# Reading a minibinder interface on a Nosema ubiquitinyl hydrolase

A tyrosine on one helix of the target, ubiquitinyl hydrolase 1 from Nosema, meets two helices of a 69-residue minibinder at once. All structures and binding effects here are model predictions, and experiments might tell a different story.

Target sequence: MENKKEEQTYVSEKKKIVENRSYMDSKFKSRLDHTGIKYFREIARDGNCMYLAIGVQIVDKLQTNPDFKDKFNKTLEDLIEKFKSLKLEEFTYSDYMNTLKENMDVEIQKIDKYSWYEIVGLLRLITSTELRINKEMYLPYIPDITIEQYCKSQVDPFFVEAGYLEIGALVNILPIQIEVIDITEQTSNYSRMYGNEGEVISILHTPNHFEAVYY

Starting binder: RRRRRRRARRRSRREERVLSRLFAMVIEILDESGDDDPDILTEAIKLFDDDPDEAFRILINIYHFFIIN

Folding the sequences together gives this model.
Amino acid sequence: MENKKEEQTYVSEKKKIVENRSYMDSKFKSRLDHTGIKYFREIARDGNCMYLAIGVQIVDKLQTNPDFKDKFNKTLEDLIEKFKSLKLEEFTYSDYMNTLKENMDVEIQKIDKYSWYEIVGLLRLITSTELRINKEMYLPYIPDITIEQYCKSQVDPFFVEAGYLEIGALVNILPIQIEVIDITEQTSNYSRMYGNEGEVISILHTPNHFEAVYY
Amino acid sequence: RRRRRRRARRRSRREERVLSRLFAMVIEILDESGDDDPDILTEAIKLFDDDPDEAFRILINIYHFFIIN
Repeated sequence: MENKKEEQTYVSEKKKIVENRSYMDSKFKSRLDHTGIKYFREIARDGNCMYLAIGVQIVDKLQTNPDFKDKFNKTLEDLIEKFKSLKLEEFTYSDYMNTLKENMDVEIQKIDKYSWYEIVGLLRLITSTELRINKEMYLPYIPDITIEQYCKSQVDPFFVEAGYLEIGALVNILPIQIEVIDITEQTSNYSRMYGNEGEVISILHTPNHFEAVYY
Repeated sequence: RRRRRRRARRRSRREERVLSRLFAMVIEILDESGDDDPDILTEAIKLFDDDPDEAFRILINIYHFFIIN
């Protein structure tokens, strides 16, 4: 299915939901109205969108919460030892980490698309690392293949869509909680929190897509 | 008088840096593996100016395959 609306920048400026709801089916607009969300950013529909929505929210928090920035940077330093335990060479992760650090003070909608690709790459690598290191925790949710096979086909490649397993991995290894507001089905409560501690970020799940959202 | 070279689209410094480094890394990986598949690199080269997102997709997934494999 081809959407006539072309991609603008890879990640848009923050927009008011009420002024931009015309792009949604009326039933999804109704569900969204019940959530209390007021703002969103459009995210490219390229198969990276869950990681991109999470990445956008992380960068927003790095720019606005100094305590989170300190804790997140410490977590990145600790991640290096986990990458080494999987025998990853320094060049595998260093460019991704440097790109995130270089963009911590850049306005979200002005961050270059290829910087976003590298930030997505970092998040995919972090996800893959968590899944591989703690595979016994995740194997029950992947019954037909090994963790290594799952990562090679579903996590490591760019432009492959992600889901709730990847969200679970990210909240276990990063100092974040992720609120997923899922309006794909009618329900009494559209919000579900993943993770037990850390900074809360919010993403919206619509059919085949994720976006960064704000109250 | 010379014809002005036409750009298909504007390219950011970051885009050029990312793609150029990725090209260099993939070339080195393929040389070390002994894989002599010029068709895949030739495809990415042809796309570099006209569809850099597709060039990125080709190169990054080759890189990922060898890095984590």

That tyrosine is Tyr114, in a site that also includes the target's Phe91, Tyr117, Phe158, Phe159 and several acidic residues. The binder approaches mainly with helices 1 and 3. Each mutant is built from and compared with the reference, the best design so far, which is initially the starting binder.

## 1. Y63F

Binder Tyr63, in helix 3, rests against target Phe91. The Y63F variant shows greatly improved predicted binding and becomes the reference.

Phe63 keeps that contact and adds target Thr92, while binder Ile29 also reaches Phe91. Removing the hydroxyl probably lets the ring settle into a largely nonpolar spot without the cost of burying a polar group.

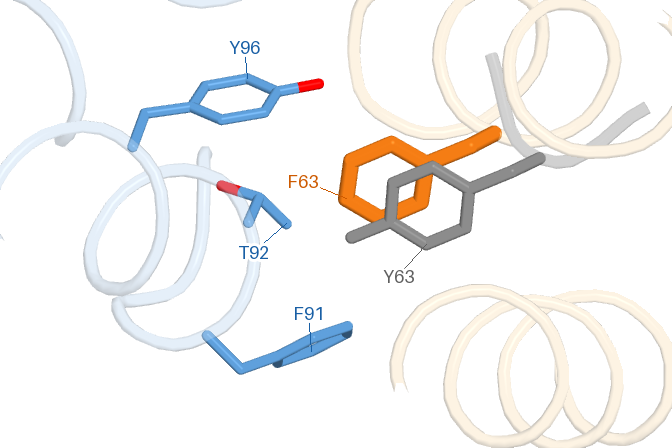
Y63F beside target Phe91, Thr92 and Tyr96, with the old side chain gray, the new one orange and target residues blue. The close-ups each come from a single predicted structure, whose polar contacts are dashed; the discussion ignores those that don't recur across predictions.

## 2. E15D

Binder Glu15, in helix 1, lies against target Tyr114. What E15D produces in the model is much weaker binding, so Glu15 stays.

Asp15 still touches Tyr114, but its shorter side chain holds the negative charge near target Asp112. Repulsion is a likely cause, and binder Arg14 also loses touch with Tyr114.

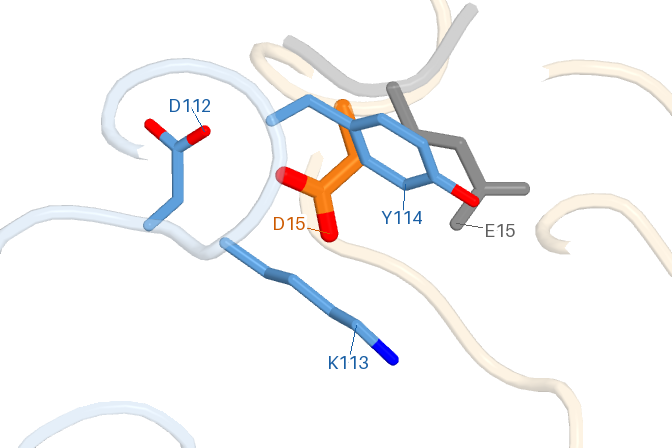
E15D with target Asp112, Lys113 and Tyr114.

## 3. I68F and N69Q

In the binder's tail, Ile68 touches target Leu88 and Arg132 and makes a backbone hydrogen bond to Lys152, while Asn69 makes one to Arg132. Computationally, the binder carrying I68F and N69Q binds comparably to the reference, and neither is kept.

Phe68 spreads across target Leu86, Leu88, Leu125, Ser128, Arg132 and Asp156, but Gln69 finds no lasting partner. Broader packing may be offset by lost hydrogen bonds.

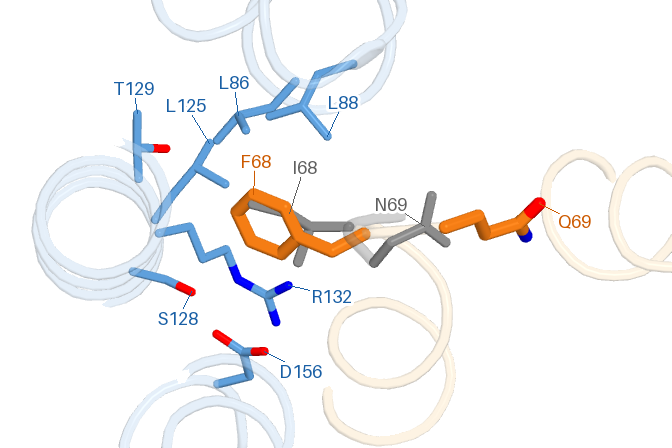
I68F and N69Q near target Leu86, Leu88, Leu125, Ser128, Arg132 and Asp156.

## 4. I29L

Binder Ile29, in helix 1, contacts target Phe91. The I29L variant shows essentially unchanged predicted binding and is not adopted.

Leucine makes the same contact, suggesting that either nonpolar shape serves here.

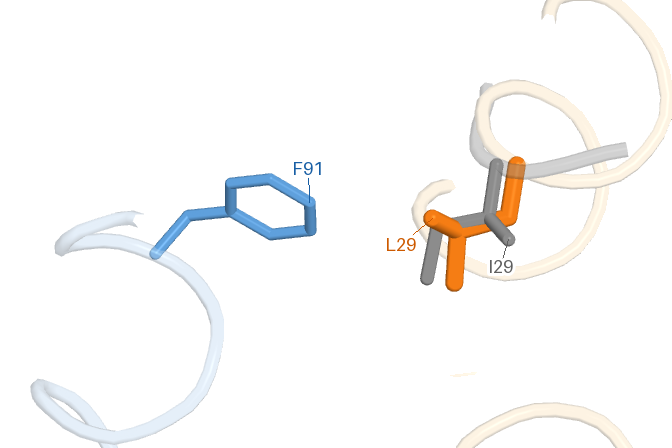
I29L beside target Phe91.

## 5. I60L

Binder Ile60, in helix 3, sits against target Phe158. What I60L produces is far weaker predicted binding, and the reference stands.

The model cannot place this mutant reliably, so there are no new contacts to interpret. Since the two side chains differ in branching rather than size, the fit here may depend closely on shape.

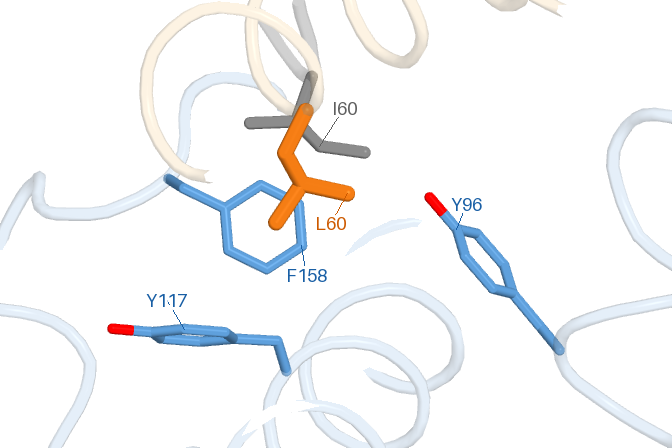
I60L with target Tyr96, Tyr117 and Phe158.

## 6. R57Y and H64F

In binder helix 3, Arg57 leans on target Phe159. Binder His64 hydrogen-bonds to target Tyr96 and the Asp156 backbone, and also touches Gly121 and Phe158. Computationally, the binder carrying R57Y and H64F binds very unfavorably compared with the reference, and both are dropped.

Again the binder's placement is uncertain. Phenylalanine cannot make histidine's side-chain hydrogen bonds, which may matter, but the tyrosine could also be responsible.

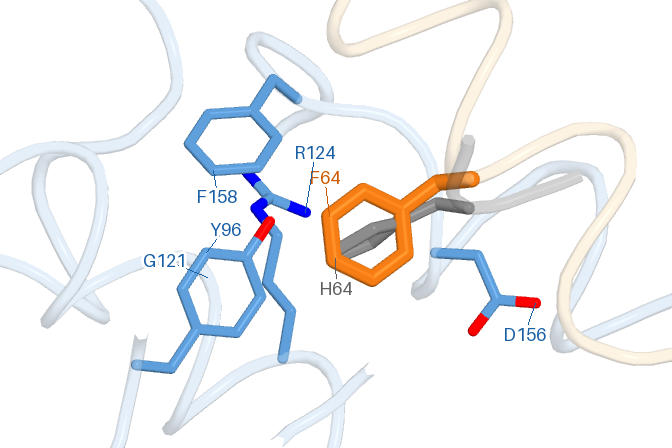
H64F among target Tyr96, Gly121, Arg124, Asp156 and Phe158.

## 7. F56Y

Binder Phe56, in helix 3, nestles among target Tyr114, Tyr117, Phe158 and Phe159. The F56Y variant shows sharply reduced predicted binding, so Phe56 stays.

Tyr56 loses Phe159, and the binder's C-terminal end gives up backbone hydrogen bonds to target Lys152 and Arg132. This aromatic cluster probably accommodates a hydroxyl poorly, shifting the helix.

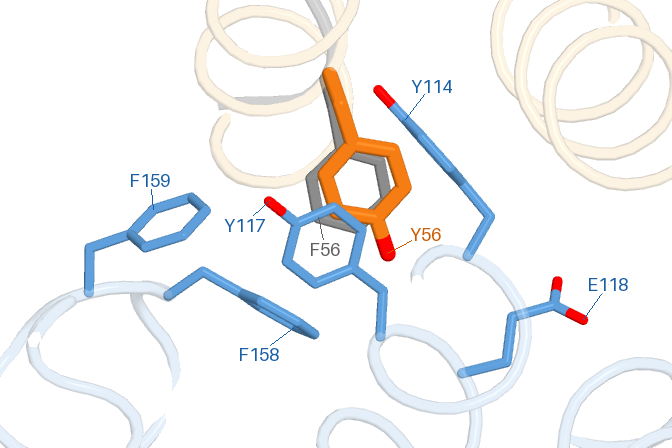
F56Y with target Tyr114, Tyr117, Glu118, Phe158 and Phe159.

## 8. V18A

Binder Val18, in helix 1, touches target Tyr114 and Glu118. What V18A produces is much weaker modelled binding, and it is discarded.

Ala18 reaches only Tyr114. Binder Arg14 loses its salt bridge to target Glu102, and Ser12 its hydrogen bond to target Asp112, although new contacts form farther along the helix. Valine's bulk likely fills a gap and keeps helix 1 seated.

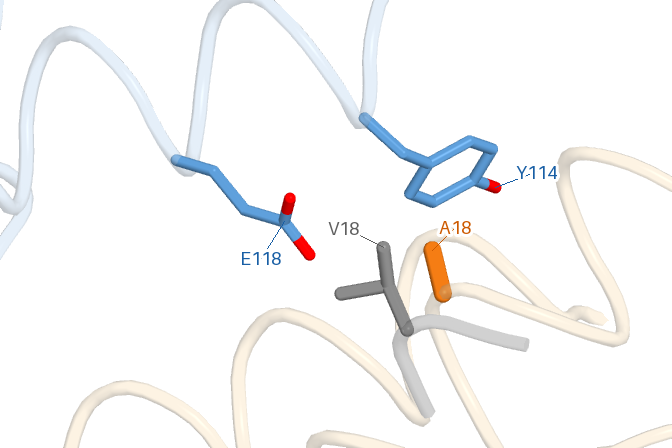
V18A beside target Tyr114 and Glu118.

## 9. M25K and I68F

Binder Met25, in helix 1, touches target Phe91, while Ile68 in the tail meets target Leu88, Arg132 and Lys152. Computationally, the binder carrying M25K and I68F binds favorably compared with the reference and replaces it, with Y63F retained.

Lys25 keeps the Phe91 contact and adds a salt bridge to target Asp95, a natural role for a long carbon chain with a charged tip. Phe68 again covers the patch around target Leu86, Leu88 and Leu125. Neither substitution is tested alone, so the credit belongs to the pair.

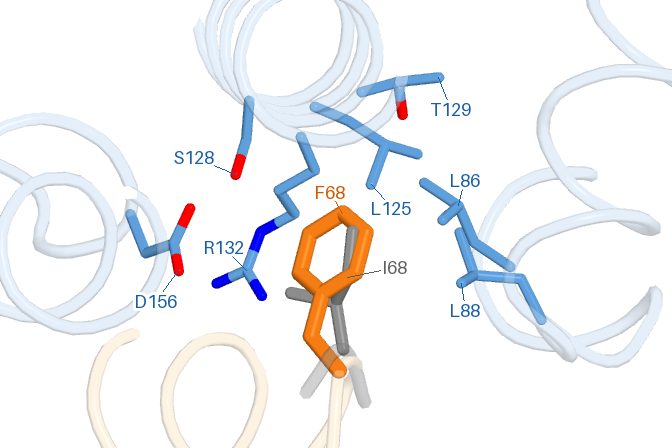
I68F with target Leu86, Leu88, Leu125, Ser128, Arg132 and Asp156.

## 10. R11E

Binder Arg11, in the loop before helix 1, has no consistent partner on the target. The R11E variant shows about the same predicted binding and is not kept.

Glu11 only grazes target Asp112, which trades a hydrogen bond from binder Ser12 for a salt bridge from Arg14. Position 11 seems too peripheral for its charge to matter.

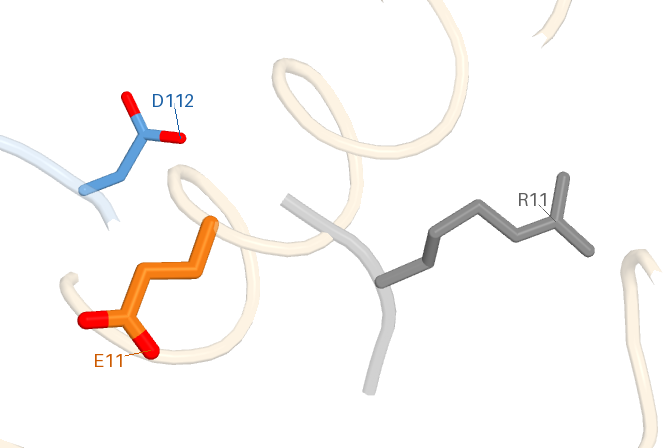
R11E near target Asp112, with the old binder superimposed on the new pose.

## 11. R11E and H64A

Binder Arg11 is free of the target, whereas His64 hydrogen-bonds to target Tyr96 and the Asp156 backbone and touches Gly121 and Phe158. What R11E with H64A produces is weaker predicted binding, and the reference holds.

Glu11 remains unengaged, and Ala64 retains only a contact with Asp156. Because R11E alone is neutral, the loss points to H64A, probably through its missing hydrogen bonds and ring packing.

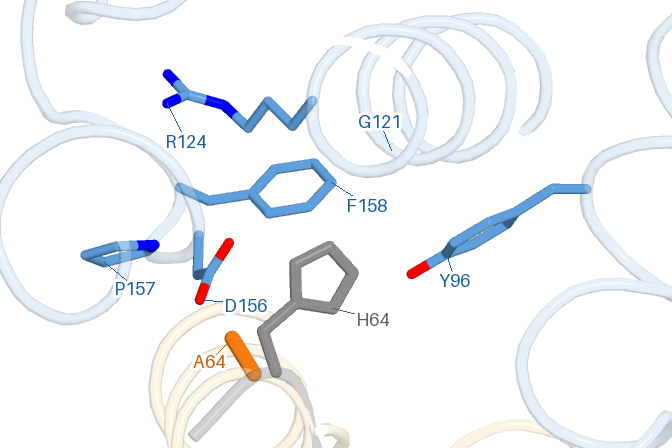
H64A with target Tyr96, Gly121, Asp156 and Phe158.

## 12. E15A and E28R

In binder helix 1, Glu15 touches target Tyr114, and Glu28 touches target Phe91 while lying near the similarly negative Glu89. Computationally, the binder carrying E15A and E28R binds comparably to the reference, so neither is retained.

Ala15 still meets Tyr114, and Arg28 keeps Phe91 while forming a salt bridge with Glu89. Alanine's apparent tolerance suggests that the trouble with Asp15 is a misplaced charge rather than a shorter side chain.

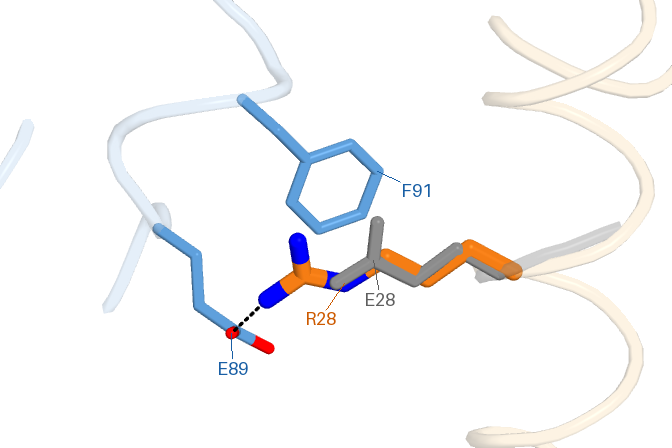
E28R beside target Glu89 and Phe91.

## 13. A8E and I27Q

Neither binder Ala8, in the opening loop, nor Ile27, in helix 1, regularly touches the target. The A8E and I27Q variant shows essentially unchanged predicted binding and is set aside.

Glu8 and Gln27 also stay out of the interface, which likely explains the result.

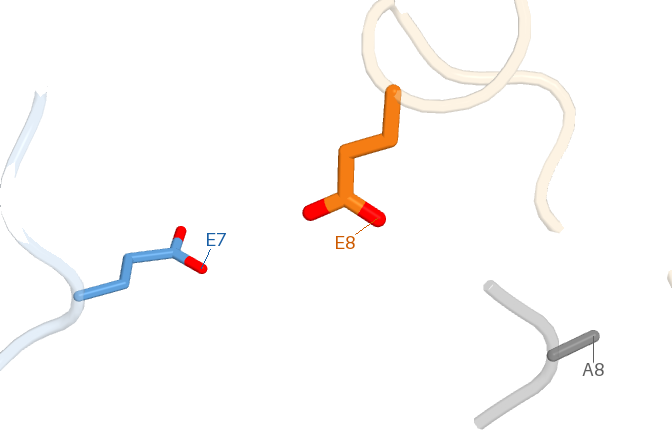
A8E near target Glu7, with the old binder superimposed on the new pose.

## 14. R11E and E28R

Binder Arg11 lacks a stable partner, and Glu28 lies against target Phe91, close to Glu89. What R11E with E28R produces is practically unaltered predicted binding, leaving the reference in place.

Glu11 brushes target Asp112, and Arg28 again pairs with Glu89. That salt bridge brings no clear gain in either mutant, perhaps because water competes well for charges at the rim.

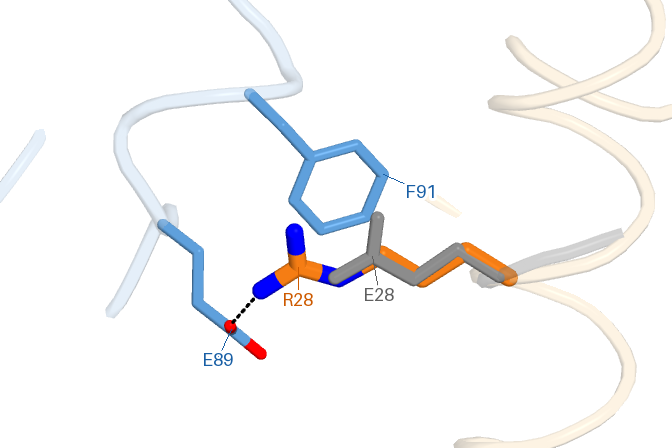
E28R with target Glu89 and Phe91.

## 15. R21S and E32M

In binder helix 1, Arg21 forms salt bridges with target Asp95 and Glu118, while Glu32 touches target Phe91 near Glu89. Computationally, the binder carrying R21S and E32M binds on a par with the reference, and neither is adopted.

Ser21 hydrogen-bonds to Asp95, and Met32 lies against Glu89 and Phe91. Relief of charge repulsion may balance the lost salt bridges, or both changes may matter little.

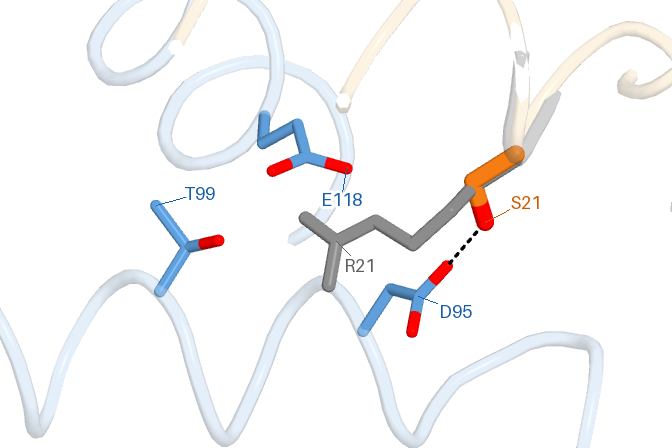
R21S with target Asp95, Thr99 and Glu118.

## 16. D53F and F56A

In binder helix 3, Asp53 forms a salt bridge with target Lys113 and hydrogen bonds with Tyr114 and Tyr117. Binder Phe56 contacts both tyrosines plus target Phe158 and Phe159. The D53F and F56A variant shows greatly reduced predicted binding and is discarded.

Phe53 touches Lys113 and Tyr117 without the polar bonds, and Ala56 reaches neither phenylalanine. Both losses could contribute, and this mutant cannot separate them.

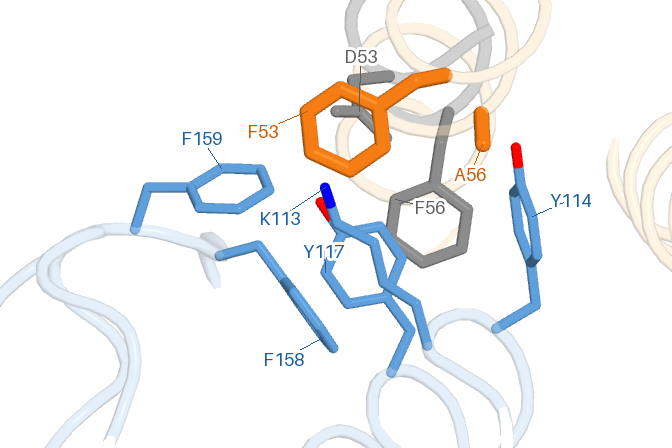
D53F and F56A among target Lys113, Tyr114, Tyr117, Phe158 and Phe159.

## 17. R1M

Binder Arg1, at the N-terminus, makes no sustained target contact. What R1M produces is effectively unaltered predicted binding, and it is not kept.

Met1 is equally detached, so the interface probably does not sense the change.

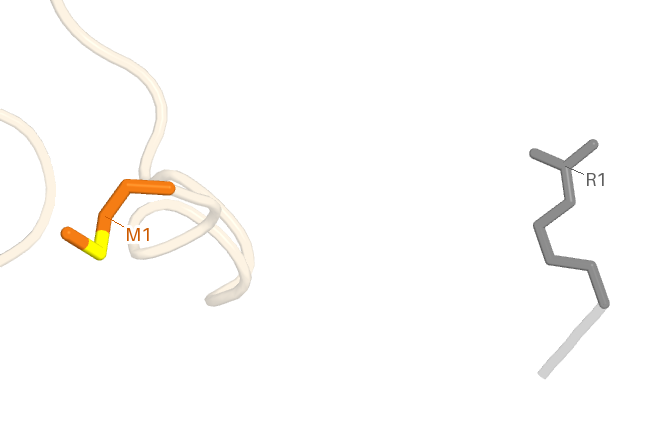
R1M with the old binder superimposed on the new pose and no target residue near enough to draw.

## What this target wants from a binder

The best design is mutant 9, carrying Y63F, M25K and I68F. It is predicted to bind far better than the starting binder, with a confidently modelled interface.

Final binder: RRRRRRRARRRSRREERVLSRLFAKVIEILDESGDDDPDILTEAIKLFDDDPDEAFRILINIFHFFIFN

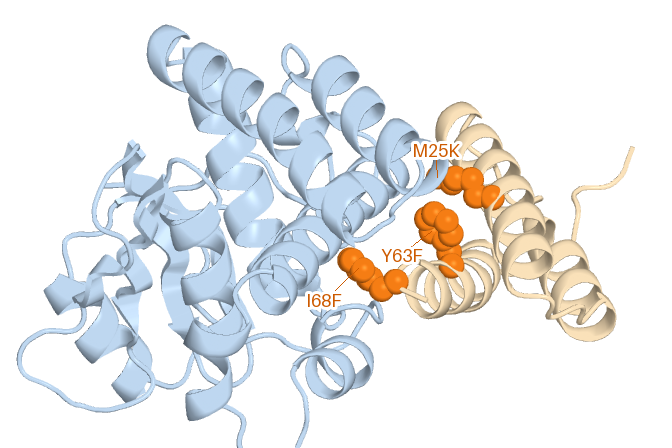
The final complex, with the target pale blue, the binder pale orange and the side chains that differ from the start as orange spheres.

The predictions favor closely fitted nonpolar side chains at the center. Binder Phe56 occupies the aromatic cluster of target Tyr114, Tyr117, Phe158 and Phe159. Binder Ile60 meets target Phe158, Val18 lies against target Tyr114 and Glu118, and Phe63 covers target Phe91 and Thr92.

Around this core, the predictions favor a ring that can hydrogen-bond at binder position 64, as histidine does. They also favor Lys25, reaching target Asp95, together with Phe68 on the target's leucine patch. Keeping binder Asp53 and Arg57 is prudent, though neither is tested alone. Positions 1, 8, 11, 21, 27, 28, 29 and 32 appear tolerant of the substitutions tried, and extra salt bridges at the rim bring no assured gain.

The changes to avoid, according to the predictions, are a hydroxyl on the ring at binder position 56 or 63, leucine at 60, alanine at 18 or 64, and an aspartate at 15 that brings its charge close to target Asp112.